# Design review: a minibinder against a PrcB family protein

The starting design was a helical minibinder of 79 residues, set against a protease complex subunit PrcB family protein from Burkholderiales, or possibly one domain of it. All structures and outcomes here come from computational modelling and have not been checked by experiment.

Target sequence: MTNLRLALGVCASLLLAACQAQQPQSASAPLELETLHRSAQCGTAAASLLGVPDQASLDSVLNAGMLGATRTVTVDFAQRSVFRLSMGQQPTAGASLAITSLSVDSTHRRMTVNAVWKLPEPGSMQATVVTRPCVVFSVLRGDYRSARVIDSQQQQRLLVDLSAMAR

Starting binder: DSEEAREELKRLVKEARELAVKHFDDLENVVEPFAGFDEDDEFSQIDLLQFLYMILAPAGRPEFDEIVEEARRFLERHQ

A model of the two together, with the target as the first chain:
Amino acid sequence: MTNLRLALGVCASLLLAACQAQQPQSASAPLELETLHRSAQCGTAAASLLGVPDQASLDSVLNAGMLGATRTVTVDFAQRSVFRLSMGQQPTAGASLAITSLSVDSTHRRMTVNAVWKLPEPGSMQATVVTRPCVVFSVLRGDYRSARVIDSQQQQRLLVDLSAMAR
Amino acid sequence: DSEEAREELKRLVKEARELAVKHFDDLENVVEPFAGFDEDDEFSQIDLLQFLYMILAPAGRPEFDEIVEEARRFLERHQ
């Protein structure tokens, strides 16, 4: 009765192969970040992630509301895309924003921005100054359809459509 | 621009930052030099001094009065 032993061996092998069919590896890959500017006074009134499409726009962002000195940060927009991340208007000076890492899911053309999105604790001693924290950064130029901003506690702070800048 | 103005700006920023950080929470990482910042870059230092002025001027503490007035005069000269 040799056929019965062979049949059982084949079934066991097929079951093991089927059990190894795991979820595919993530398509997300790291994206090199270059931070161009970080300030408590460079953001928009509402939380946002906005493209900065050219050198004139970048110069405007960096010099808005500033004293008469001119600052220039030159970017090769043929090679790099520039964004301004804003946490929105804040009632105190202790709120802050920084970017720790970026990644991209090339299948969905989605950028993930990992940020430290710090709000002061209740009861802390804060300077009562209206602020608009921002980070201006560049990444390799790409066809980003959307972006999400994730804080250090894994909460999604923003989900934005970038399709007007895709191309 | 004169070396004296650059040294005055560095002093004002240093003194104002020390007072702000001493008297308010959460400022150590907010009022440090910005990313991409060169300490000798007048633009970045003037912006930081303006921000420190906004923190200190309305606080109403007598120990701030001298630095607040010095910062105000400096910022007016460089607009």

The binder met the target through a loop and its second and third helices. In the loop, Phe24, Asp25 and Asp26 lay along the target's Ser124 to Ala127, and Asp26 formed a salt bridge with target Lys118. Helix 2 ran past the target's Ala93, Gly94, Ser96, Arg38 and Ser39. Helix 3 presented mostly nonpolar side chains to a surface that included target Ala40, Leu67, Arg71 and Val129. Each mutant was compared with the parent sequence, meaning the best design up to that point.

## Asp25→Leu, Ala35→Val, Gly36→Asp and Leu75→Tyr

Together, these mutations lowered predicted affinity far below that of the parent sequence. The mutant could not be placed reliably on the target. Binder Asp25 had rested against target Ser124 and Met125 and hydrogen-bonded to Met125 and Gln126. Ala35 and Gly36 had made no lasting contact, and Leu75 had only grazed target Leu67. Leucine's inability to make side-chain hydrogen bonds may have mattered at 25, but no single mutation could be blamed.

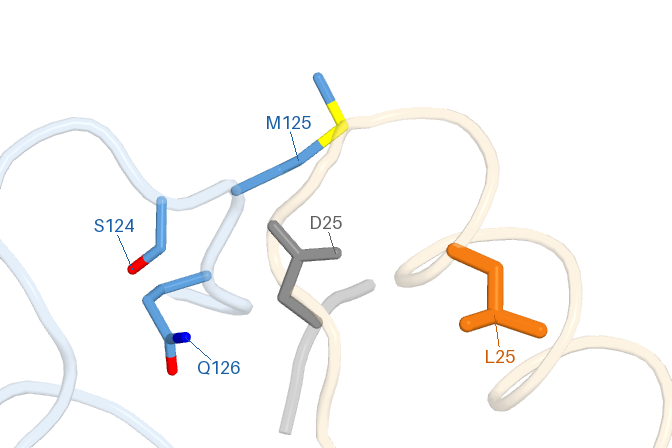
Asp25→Leu near target Ser124, Met125 and Gln126, with the mutant laid onto the earlier pose, the old side chain gray, the new one orange and target residues blue. Throughout, dashed lines are the polar contacts of just the one model drawn; only those that persist from model to model count as bonds in the text.

## Phe43→Gln and Asp47→Trp

This pair greatly weakened predicted binding, again leaving no dependable pose. The binder's Phe43 had lain against target Ala69 and Arg71, while Asp47 had brushed Met66 and Leu67. A bulky tryptophan might have crowded that surface, although its effect could not be separated from the loss of the phenyl ring.

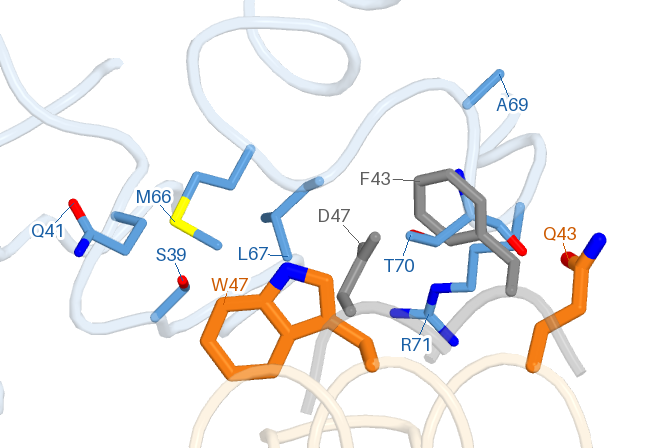
Asp47→Trp and Phe43→Gln, with target Ser39, Gln41, Met66, Leu67 and Arg71 among the residues drawn.

## Asn29→Asp

In terms of predicted binding, Asn29→Asp was an improvement over the parent sequence, and it was carried forward. Binder residue 29 kept its backbone hydrogen bond to target Arg38 and now also lay against Lys118, forming a salt bridge. Aspartate is nearly the same shape as asparagine, so the gain probably came from adding negative charge beside a lysine. Along helix 3, Phe43 picked up target His37, and Ile46 moved from Leu67 to Ala69.

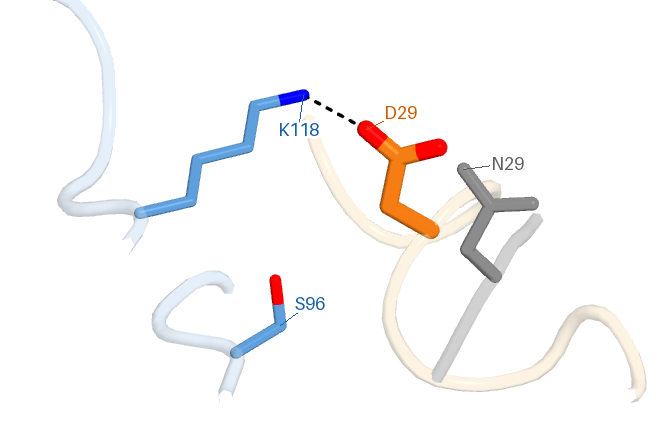
Asn29→Asp beside target Ser96 and Lys118.

## Ile46→Leu

Modelling placed Ile46→Leu about level with the parent sequence, which was retained. The binder's isoleucine had contacted target Met66 and Ala69, whereas leucine only skimmed Leu67. New contacts from binder Glu32 to target Arg38 and from Phe34 to Thr35 may have compensated, or the isoleucine may have contributed little.

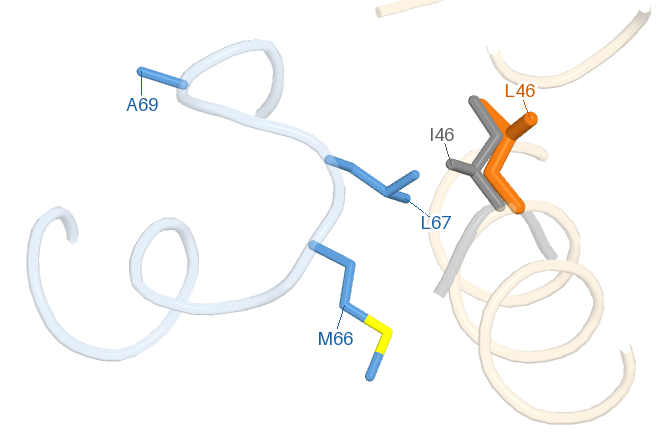
Ile46→Leu with target Met66, Leu67 and Ala69.

## Ser44→Ala

Changing the binder by Ser44→Ala had no net effect on computed binding, and serine stayed. It had made no persistent target contact, and alanine scarcely reached target Arg71. Binder Gln50 gained a hydrogen bond to the backbone of target Leu67, without evident benefit.

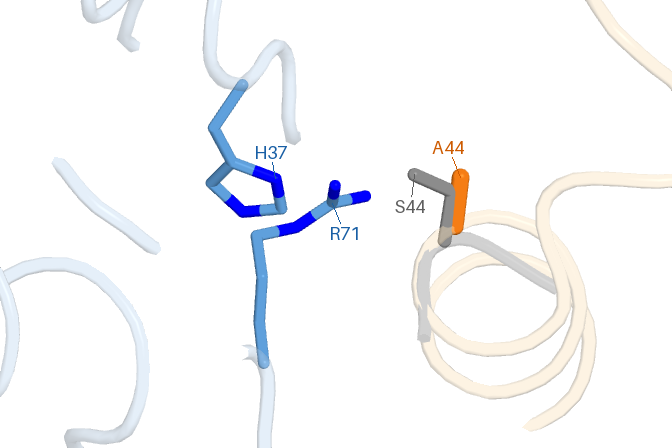
Ser44→Ala with target His37 and Arg71.

## Leu27→Tyr and Val30→Phe

With these mutations, the modelled complex seemed far more loosely bound, and its arrangement became uncertain. Binder Leu27 and Val30 had sat on target Ala93 and Gly94, respectively. Such small target residues let a helix approach closely, so there was plausibly too little room for one or both aromatic rings.

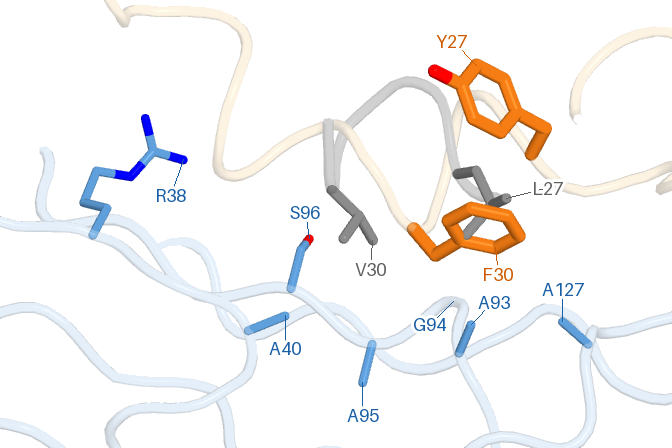
Val30→Phe and Leu27→Tyr facing target Ala93, Gly94, Ala95 and Ser96.

## Gln50→Glu

With the parent sequence as the baseline, Gln50→Glu lowered predicted affinity and was set aside. Binder residue 50 kept its contact with target Leu67 and added Met66. However, Phe43 and Asp47 lost Met66 and Ile46 lost Ala69, despite new contacts from Glu32, Phe37 and Met54. A charge beside nonpolar residues may have unsettled helix 3 in this background.

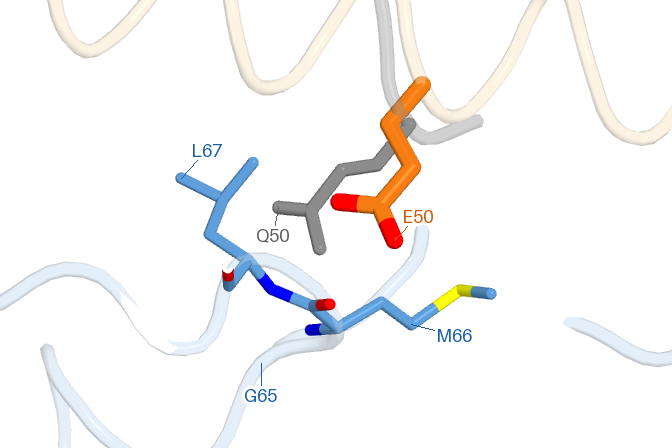
Gln50→Glu beside target Gly65, Met66 and Leu67.

## Phe43→Tyr and Phe51→His

These mutations weakened predicted binding and were dropped. Binder Tyr43 preserved the phenylalanine's contacts with target His37, Leu62, Met66 and Arg71, adding Thr70 and a hydrogen bond to the Leu62 backbone. His51 kept target Ala40 but lost Ala93 and Thr131. The smaller, more polar ring at 51 was the likelier cause, though neither mutation was tested alone.

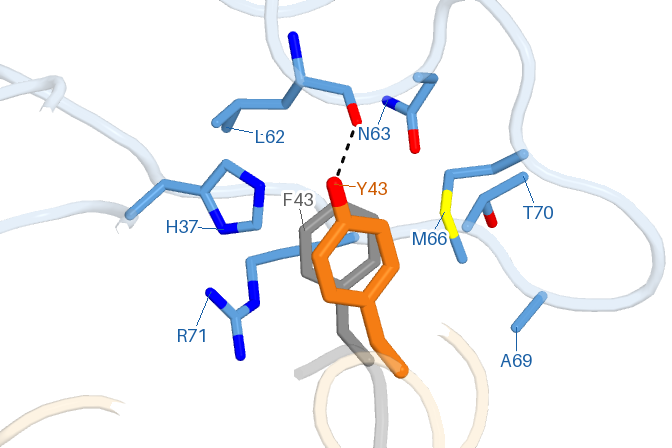
Phe43→Tyr with target His37, Leu62, Met66, Thr70 and Arg71.

## Ile55→Thr

For predicted binding, Ile55→Thr was neither a gain nor a loss, so the parent sequence stood. The binder's isoleucine had reached target Ala93 and Ala127, while threonine reached only Ala127. A shorter branched side chain apparently sufficed, even with a hydroxyl group.

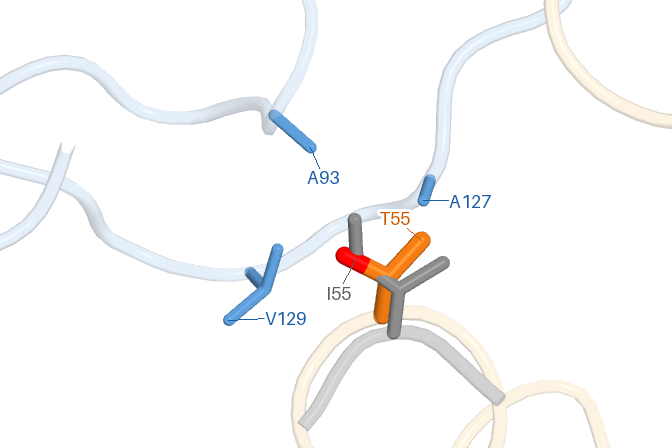
Ile55→Thr with target Ala93, Ala127 and Val129.

## Pro33→Met, Phe34→Tyr, Phe43→Gly and Gln50→Glu

The calculations put this mutant above the parent sequence, and all four mutations were carried forward. Neither Pro33 nor Phe34 had held a stable target contact in the parent. Binder Met33 now nestled against target Ser39, Ser96, Leu97 and Pro133, and its backbone hydrogen-bonded to Arg38. Replacing proline both frees a backbone NH and, with methionine, supplies a long, flexible nonpolar side chain. Binder Tyr34 lay on target Ser39 and Ala40 and hydrogen-bonded to the Ala40 backbone.

Meanwhile, Gly43 gave up nearly all the phenylalanine's contacts, Glu50 stayed on target Leu67, and binder Asp29 and Asp47 lost hydrogen bonds to target Arg38 and Ser39. Since Gln50→Glu had been unfavorable alone, the new helix 2 contacts probably outweighed costs elsewhere, but the gain belonged to the combination.

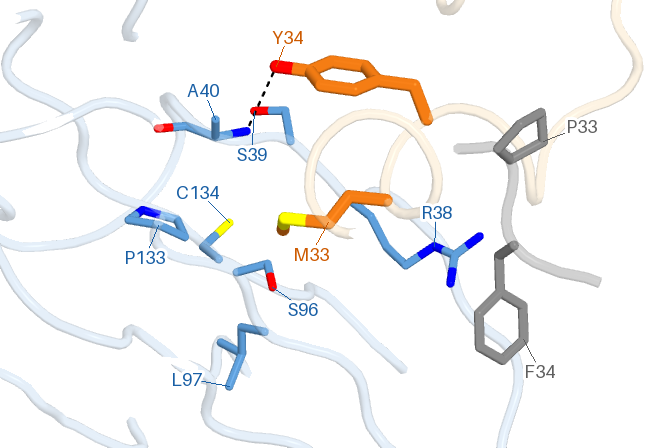
Pro33→Met and Phe34→Tyr with target Arg38, Ser39, Ala40, Ser96, Leu97 and Pro133, the old binder laid onto the new pose.

## Glu32→Ile and Met33→Gly

What followed from these mutations was a severe impairment of modelled binding, and they were discarded. Binder Glu32 had only brushed target Arg38, and isoleucine made no lasting contact. Gly33 lost methionine's packing and backbone hydrogen bond, merely grazing target Arg38 and Ser39. Vacating that niche was the probable cause, although Ile32 may have contributed.

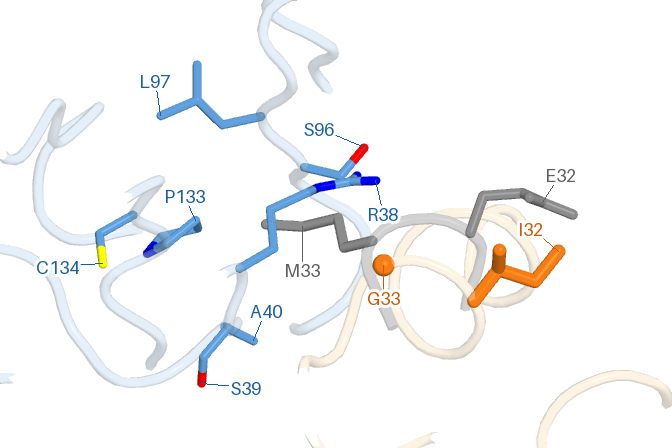
Met33→Gly and Glu32→Ile with target Arg38, Ser39, Ser96, Leu97 and Pro133.

## Asp25→Ser and Met54→Phe

With this pair, the predicted complex seemed more loosely bound, and the parent sequence was kept. Binder Ser25 preserved its backbone hydrogen bonds to target Met125 and Gln126, but lost aspartate's packing and side-chain bond to the Met125 backbone. Neighboring Asp26 traded its salt bridge with target Lys118 for hydrogen bonds to Glu121 and Ser124. Binder residue 54 shifted from target Val129 to Leu67, so either mutation could have been responsible.

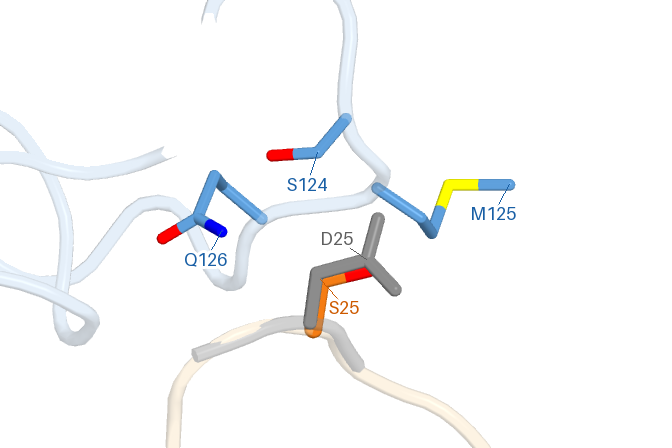
Asp25→Ser beside target Ser124, Met125 and Gln126.

## Met33→Glu

Against the parent sequence, Met33→Glu sharply lowered predicted affinity and was not kept. The binder's glutamate lay against target Arg38, abandoning Ser39, Ser96, Leu97 and Pro133. Binder Tyr34 also lost its hydrogen bond to target Ala40, and Asp29 its packing on Lys118. This single mutation isolated the importance of Met33. Like the proline and glycine before it, glutamate left the niche unfilled, which suggested that nonpolar reach mattered more than a charge near the arginine.

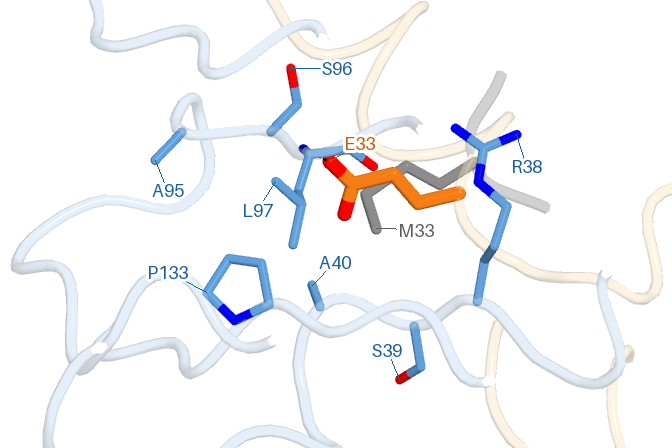
Met33→Glu with target Arg38, Ser39, Ala40, Ser96, Leu97 and Pro133.

## Ala35→Leu and Ile55→Val

These mutations strengthened predicted binding, and both were carried forward. Binder Ala35 had grazed target Arg38, whereas leucine had no consistent contact. Val55 kept target Ala127 and lost Ala93, as threonine had, and binder Phe37 lost target His37. The contacts did not explain the gain.

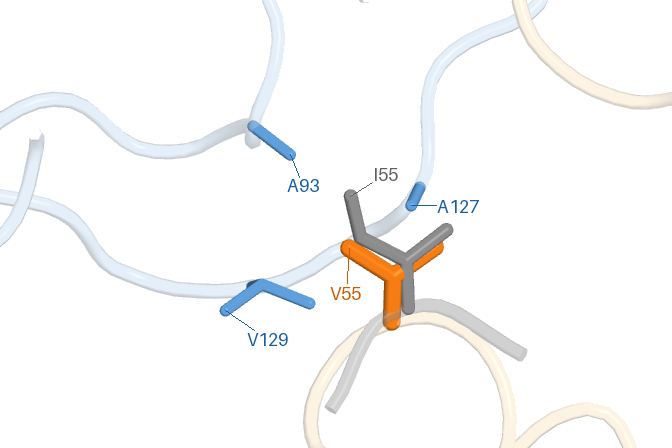
Ile55→Val with target Ala93, Ala127 and Val129.

## Ser44→Ala in the updated parent sequence

In terms of computed binding, Ser44→Ala was again neither a gain nor a loss, and serine remained. Either side chain only just reached target Arg71. Binder Met33 added target Ala40 while Phe37 lost Arg38, a reshuffling of no apparent consequence.

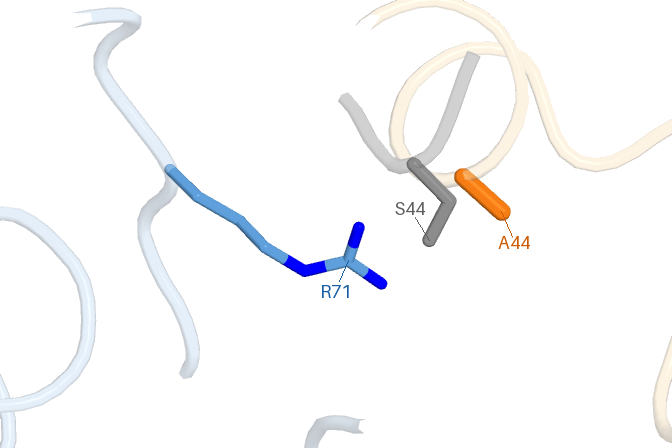
Ser44→Ala beside target Arg71.

## The resulting design and what the target favors

The best design combined Asn29→Asp, Pro33→Met, Phe34→Tyr, Ala35→Leu, Phe43→Gly, Gln50→Glu and Ile55→Val. It was predicted to bind far better than the starting design, with a confidently modelled interface.

Best binder: DSEEAREELKRLVKEARELAVKHFDDLEDVVEMYLGFDEDDEGSQIDLLEFLYMVLAPAGRPEFDEIVEEARRFLERHQ

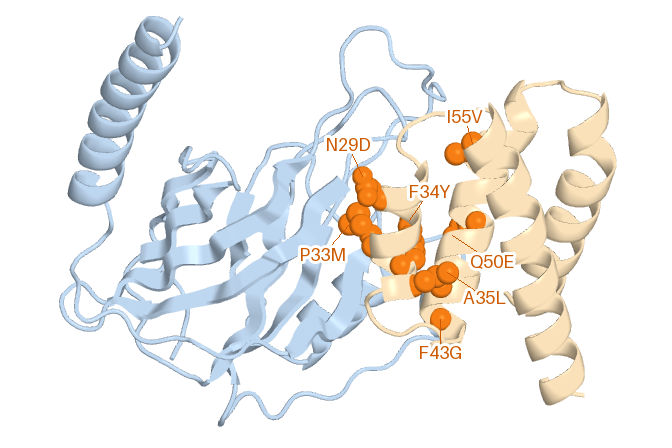
The whole final complex, with the target pale blue, the binder pale orange and side chains that differ from the start as orange spheres.

The predictions favored an interface carried by the binder's loop and helix 2. The clearest preferences were for methionine at 33, reaching target Leu97 and Pro133, and aspartate at 29, joining Asp26 at target Lys118. Less directly, they supported Asp25 against the target's Met125 backbone, Tyr34 at Ala40, and aliphatic residues at 27 and 30 over Ala93 and Gly94.

Along helix 3, the predictions favored keeping Phe51 on target Ala40 and Ala93, with a small branched residue sufficient at 55. Binder Asp41 and Asp47 both ended in salt bridges with target Arg71, though their value was not isolated. Positions 44 and 46 tolerated conservative changes, and a ring at 43 proved dispensable in combination.

The predictions argued most firmly against glutamate at binder position 33, and against glutamate at 50 as a lone change. On the weaker evidence of combined mutations, they also advised avoiding glycine at 33, aromatic rings at 27 and 30 together, tryptophan at 47, histidine at 51 and replacement of Asp25.